A glycine, with no side chain to cover its backbone, lay in a strand at the binding site of this acylphosphatase from Micrococcales. A nanobody was modelled against that strand and a neighbouring helix. Its structures and the changes in binding may be plausible, but all were computed rather than measured.

Target: MSIRVHVLVRGAVQGVGFRAAAEHAARDAGVAGFVRNRTDGTLEAALEGERADVDRVLELLRTGPDGAHVTGVEVEQVPLRDERSFAVR

Starting nanobody: QVQLVESGGGLVQAGGSLRLSCAASGLTLFIQAVGWFRQAPGKEREFVAAINWGGNTEYADSVKGRFTISRDNSKNTQYLQMNSLKPEDTAVYYCAAQNRSYDLRNFDGGYWGQGTQVTVSS

Predicted complex (target, then binder):
């Protein structure tokens, strides 16, 4: 059963390779959605797929790649979009 | 929908210990922090302890060094170990959960259990 979550990641999370890391994790897990930097300094993602796979990508988002400093994460369930790929925006 | 069920409350003598448990069920994926609050008769509900998925913890000053919050990664369960209990710890203890890993002293808008009574006799 697929789920979709919307995620906001706070901290020193832009300009540190985070979007590329999220893309790799999502593709490895078969998770669709997107990742982007927001103008307020946060990283925004949507993750769609099987619950266990989404959870694995969430674990990456809570930690971030080397050089990132995650200070907070907010997660919200949202309606499915039936996406089949993961985009960096 | 997330449901929280507390257990482990009861009557204990001052200086004793209790361990509270809180089991979460339902759509628990988006829970990013869990915690405990308490309310004594005639008082406002107050923060006790919280832990987020990153392992950061917060404690009320009145319980630091005596209470420890933890979670079981595999079971969607969190625990509050309460040692060196005092009569002033007597209250209904509420488990709480929220979708953000920050603001650990504020679970407004989150999910709440029904509460479990802890009574510490002198």
């Amino acid at each position: 059963m697929s789920i979709r979550v919307h995620v906001l990641v706070r901290g020193a999370v832009q300009g540190v390779g985070f979007r590329a890391a999220a893309e790799h994790a999502a593709r490895d897990a078969g998770v669709a959605g997107f990742v982007r930097n927001r103008t307020d300094g946060t990283l925004e993602a949507a993750l769609e797929g099987e619950r266990a796979d989404v959870d694995r990508v969430l674990e990456l988002l809570r930690t971030g790649p080397d050089g990132a400093h995650v200070t907070g994460v907010e997660v919200e369930q949202v309606p499915l979009r039936d996406e089949r790929s993961f985009a960096v925006r | 929908q997330v449901q929280l069920v507390e257990s482990g409350g009861g009557l204990v003598q001052a200086g004793g210990s209790l361990r509270l448990s809180c089991a979460a069920s339902g759509l628990t994926l988006f829970i990013q922090a869990v915690g405990w609050f308490r309310q004594a008769p005639g008082k406002e509900r107050e923060f006790v302890a919280a832990i987020n998925w990153g392992g950061n913890t917060e404690y009320a000053d009145s319980v630091k060094g005596r209470f420890t919050i933890s979670r079981d990664n595999s079971k969607n369960t969190q625990y509050l170990q309460m040692n060196s209990l005092k009569p002033e710890d007597t209250a209904v203890y509420y488990c709480a959960a929220q979708n953000r890993s920050y603001d650990l002293r504020n679970f407004d808008g989150g999910y709440w259990g029904q509460g479990t009574q802890v009574t510490v006799s002198s």

Numbering is sequential along each chain, with no antibody scheme. Initially, the binder's CDR3 loop followed the strand, where N99 and S101 paired backbones with target V75 and V73, and Y102 covered the glycine, G72. CDR1 reached target helix residues including R51 and R62, while W53 of CDR2 also leaned on R62.

## Step 1: W53I and Y102N

With W53I and Y102N together, the nanobody was expected to be a far weaker binder. W53 had rested against target R62, and Y102 had hydrogen-bonded to target R10 and E74. Without these two rings no reliable pose emerged, though neither mutation could be blamed alone. The start remained the running best.

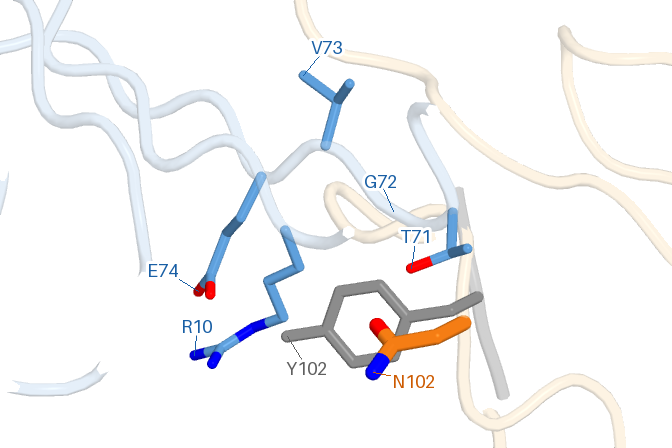
Y102N, with the old side chain gray, the new one orange, and target residues including R10, G72 and E74 blue. Each close-up shows one of several predicted models, with close polar atoms joined by dashes; the description keeps to bonds found in a majority of the models.

## Step 2: Y102W

Y102W left the expected binding about the same and was not kept. Tryptophan lay against target R10, G72, V73 and E74 without tyrosine's hydrogen bonds, and binder L29 lost touch with target D55. The broader ring may have offset those losses.

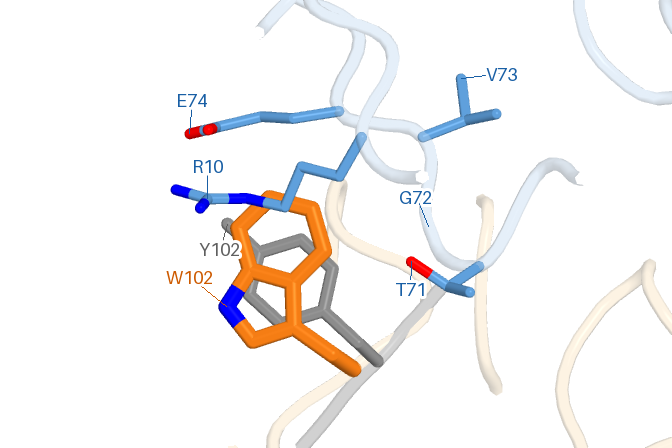
Y102W beside target R10, G72, V73 and E74.

## Step 3: G26D and S101N

Pairing G26D in CDR1 with S101N in CDR3 gave what was expected to be a stronger binder, the new running best. Position 26 lost its backbone hydrogen bond to target R51. N101 preserved serine's bonds to the target V73 backbone and added contact with G72 and V73. This step could not separate the two contributions.

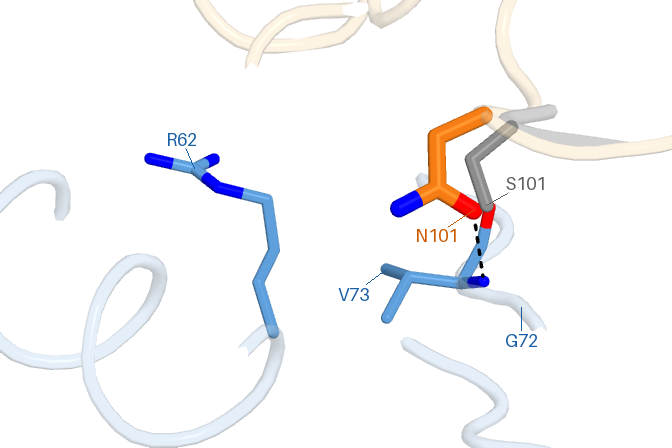
S101N with target R62, G72 and V73.

## Step 4: L27D and Y102M

L27D with Y102M made no appreciable difference to predicted binding, and neither was retained. In CDR1, D27 replaced a backbone hydrogen bond to target R51 with a salt bridge. M102 touched target G72 and E74 but lacked the hydrogen bonds to R10 and E74. A gain and a loss may have cancelled.

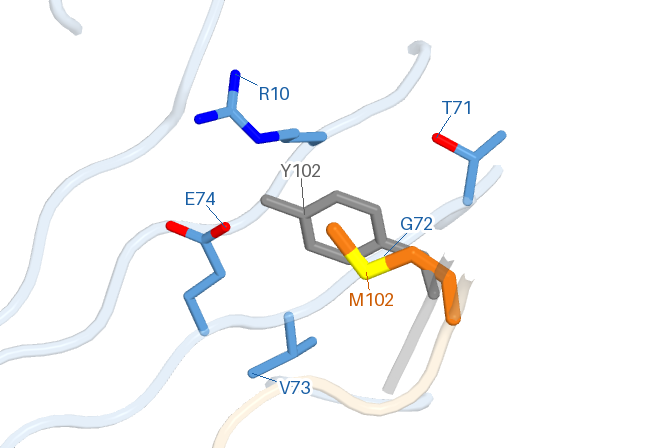
Y102M near target R10, G72 and E74.

## Step 5: Y102W

Tried again, now alongside D26 and N101, Y102W was expected to make a weaker binder and was dropped. The hydrogen bonds disappeared as before, but the ring reached only target R10 and G72, perhaps too little surface to compensate.

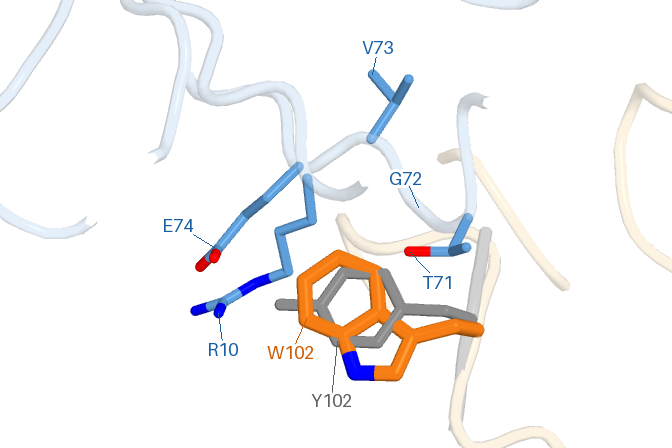
Y102W facing target R10 and T71 through E74.

## Step 6: N99T and Y102F

A weaker binder was expected from N99T with Y102F, so the running best stood. T99 kept the backbone pairing with target V75 but lost asparagine's additional hydrogen bond and close fit there. F102 contacted target R10, G72 and V73, with no hydroxyl to bond to R10 or E74. Either loss, or both, could have mattered.

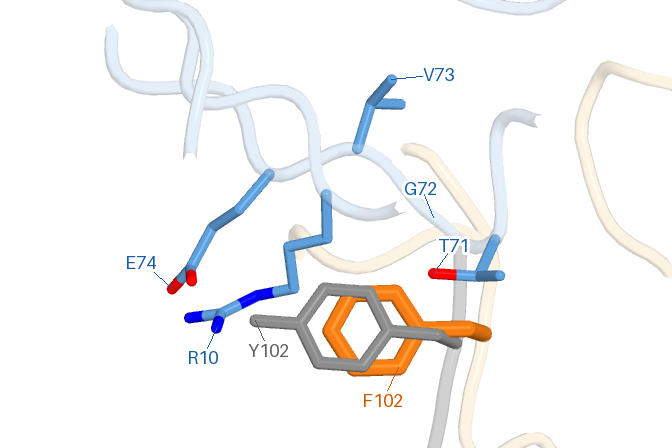
Y102F alongside target R10, G72, V73 and E74.

## Step 7: Y102I

Y102I alone was expected to yield a much weaker binder and was discarded. The variant could not be placed reliably on the target. A short, branched side chain probably could not reproduce tyrosine's flat fit over target G72 or its reach to R10 and E74.

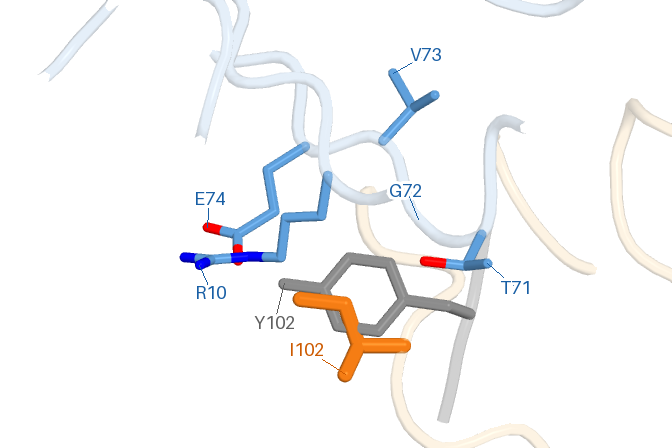
Y102I with target R10, G72 and E74.

## Step 8: F30L

After F30L in CDR1, the design was expected to be a stronger binder and became the running best. Phenylalanine had touched target V75, E76 and Q77, whereas leucine met only Q77. The smaller hydrophobic group may have fitted more easily, but the contacts alone did not explain the gain.

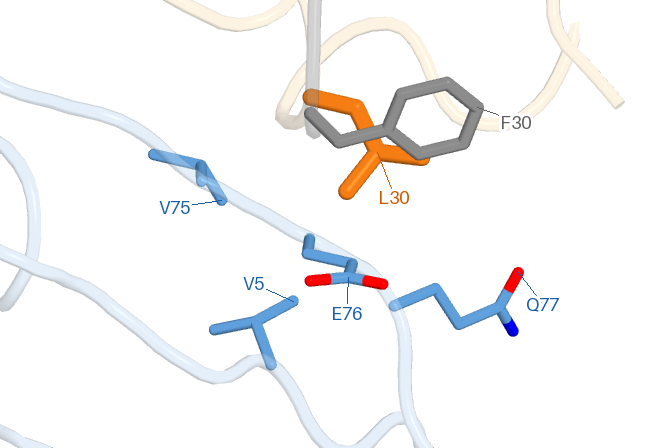
F30L near target V5, V75, E76 and Q77.

## Step 9: L27S

The L27S variant was expected to be a far weaker binder and was set aside. Leucine had nestled against target R51, and with serine no dependable pose was found. Since aspartate had been tolerated in step 4, albeit beside another mutation, the need may have been for a side chain able to engage R51, by bulk or by charge.

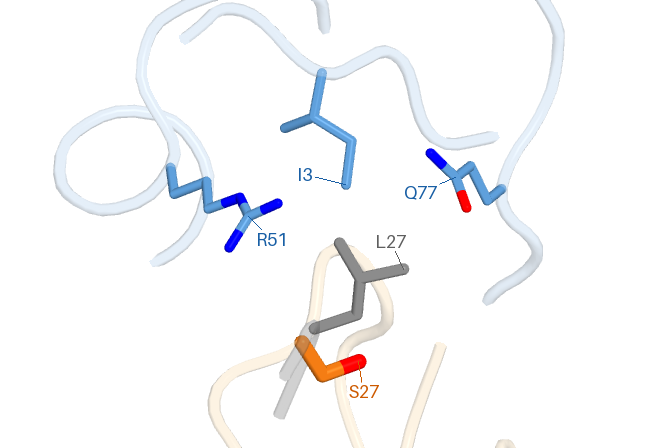
L27S overlaid on the earlier design's pose, with target I3, R51 and Q77.

## Step 10: D26Y

Neither a stronger nor a weaker binder was expected from D26Y, so aspartate stayed. Both residues only grazed target R51, which may be why exchanging a small acid for a large ring mattered so little.

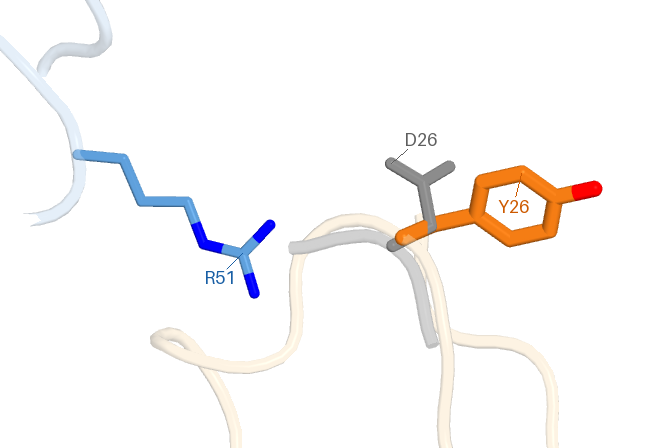
D26Y beside target R51.

## Step 11: N99T

On its own, N99T was expected to give a comparable binder and was not adopted. Threonine lost some contact with target V75 but this time held both the backbone pairing and the additional hydrogen bond. Those bonds apparently sufficed.

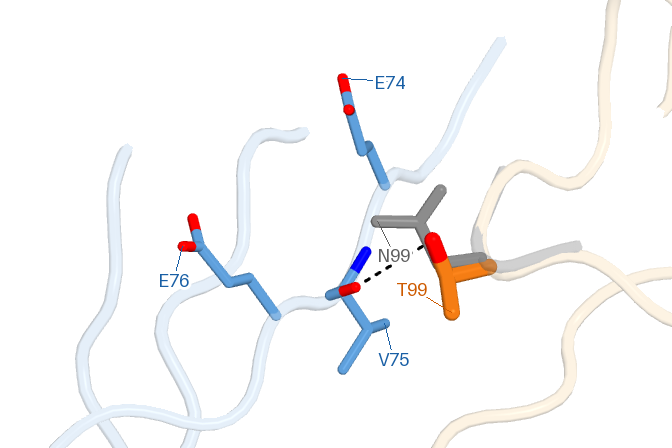
N99T along target E74, V75 and E76.

## Step 12: N101S

N101S restored the original serine, and the result, expected to be a stronger binder, became the running best. The hydrogen bonds to target V73 survived, while asparagine's extra contact with G72 and V73 vanished. That contact was seemingly dispensable. This also pointed to G26D as the useful part of step 3, although F30L had since changed the background.

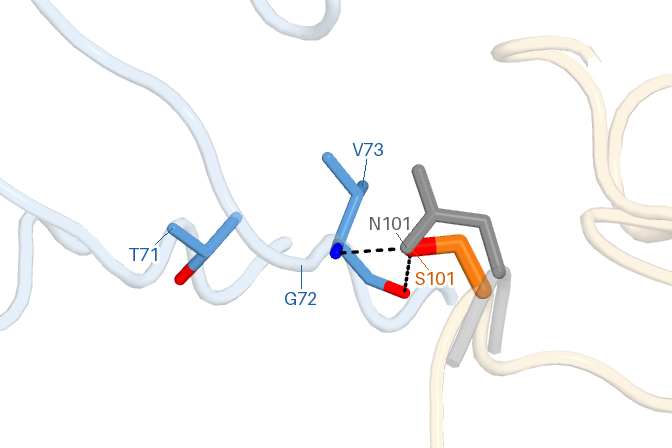
N101S next to target T71, G72 and V73.

## Step 13: V34M

Predicted binding held steady with V34M, which was not carried forward. Neither side chain at this CDR1 position made lasting contact with the target, consistent with the lack of effect.

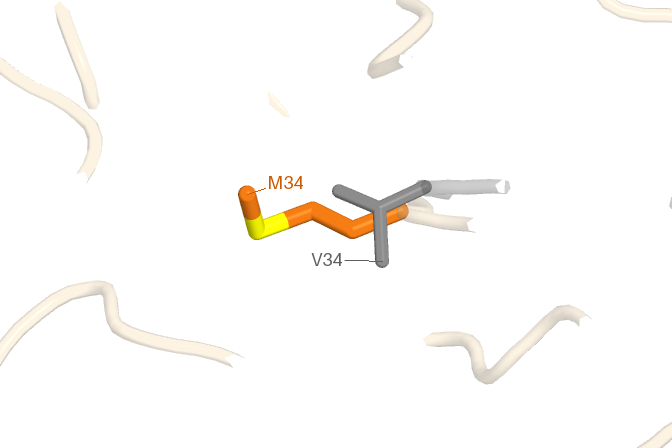
V34M, with no target residue near enough to draw.

## Step 14: Y102F

By itself, Y102F was expected to produce a similarly strong binder, and tyrosine remained. Phenylalanine gave up the hydrogen bonds to target R10 and E74 yet still covered R10 and G72. In this background, the ring seemed to matter more than its hydroxyl.

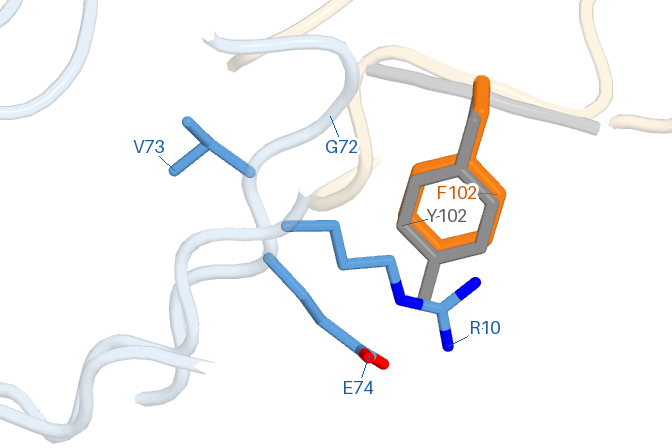
Y102F near target R10, G72, V73 and E74.

## Step 15: S101N and G109N

Combining S101N and G109N was expected to make a weaker binder, and both were dropped. N101 regained its contact with target G72 and V73, while position 109 in CDR3 had no stable target contact before or after. The result agreed with step 12, though an indirect effect of G109N could not be excluded.

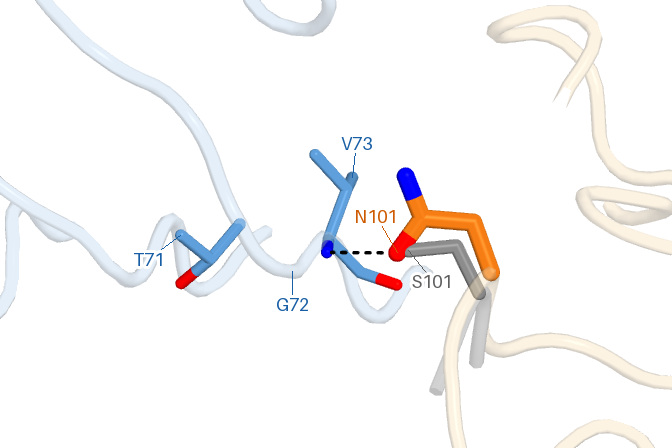
S101N beside target T71, G72 and V73.

## Step 16: R100F

A far weaker binder was expected after R100F in CDR3, so arginine stayed. Both side chains touched target E74, but with phenylalanine present, binder Y102 lost contact with target G72. Removing a positive charge beside the glutamate and disturbing the nearby ring were both plausible causes.

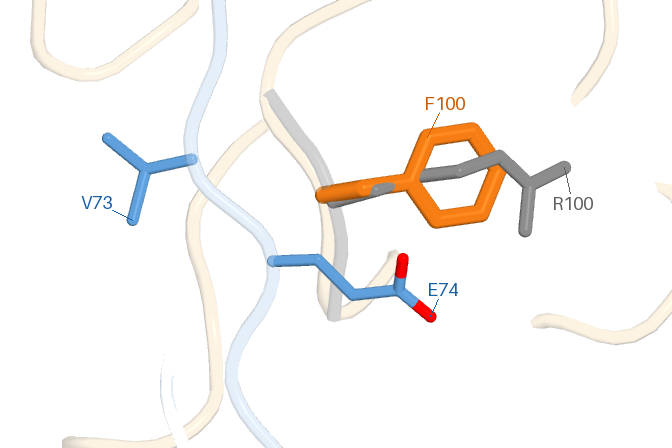
R100F with target V73 and E74.

## Step 17: N99D

With N99D, the design was expected to be a much weaker binder and was rejected. Asparagine had hydrogen-bonded to the target V75 backbone, whereas aspartate gave no trustworthy pose. Unlike asparagine and threonine, its charged side chain cannot donate a hydrogen bond, and it may also have been repelled by target E74 and E76.

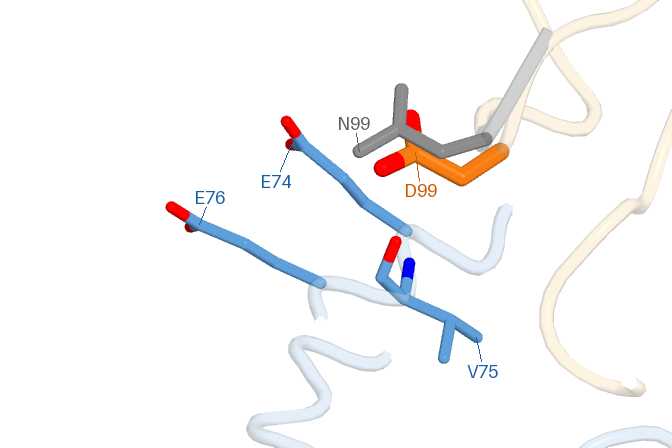
N99D overlaid on the earlier design's pose, with target E74, V75 and E76.

## The resulting design

The best design overall came from step 12 and differed from the start only by G26D and F30L. It was expected to be a far stronger binder than the start, and its interface was predicted with confidence.

Final nanobody: QVQLVESGGGLVQAGGSLRLSCAASDLTLLIQAVGWFRQAPGKEREFVAAINWGGNTEYADSVKGRFTISRDNSKNTQYLQMNSLKPEDTAVYYCAAQNRSYDLRNFDGGYWGQGTQVTVSS

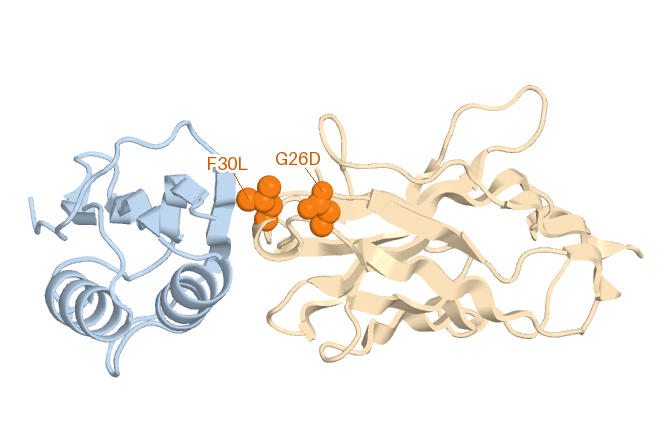
The final complex, with the target pale blue, the binder pale orange and the changed side chains as orange spheres.

## What this target wanted

The predictions favored a CDR3 paired with the target backbone at V73 and V75. That meant a neutral hydrogen-bond donor at binder position 99, serine over asparagine at 101, and arginine at 100 beside target E74. At 102 they favored tyrosine or phenylalanine over target R10 and G72, with tryptophan less dependable.

Elsewhere, the favored design set binder L29 against target V54 and D55, and binder Q32 and W53 against target R62, though none of the three was varied alone. Leucine was preferred to phenylalanine at 30, near target Q77, while 26 accepted aspartate or tyrosine. The predictions argued most strongly against aspartate at 99, phenylalanine at 100, isoleucine at 102, serine at 27, and combining W53I with Y102N.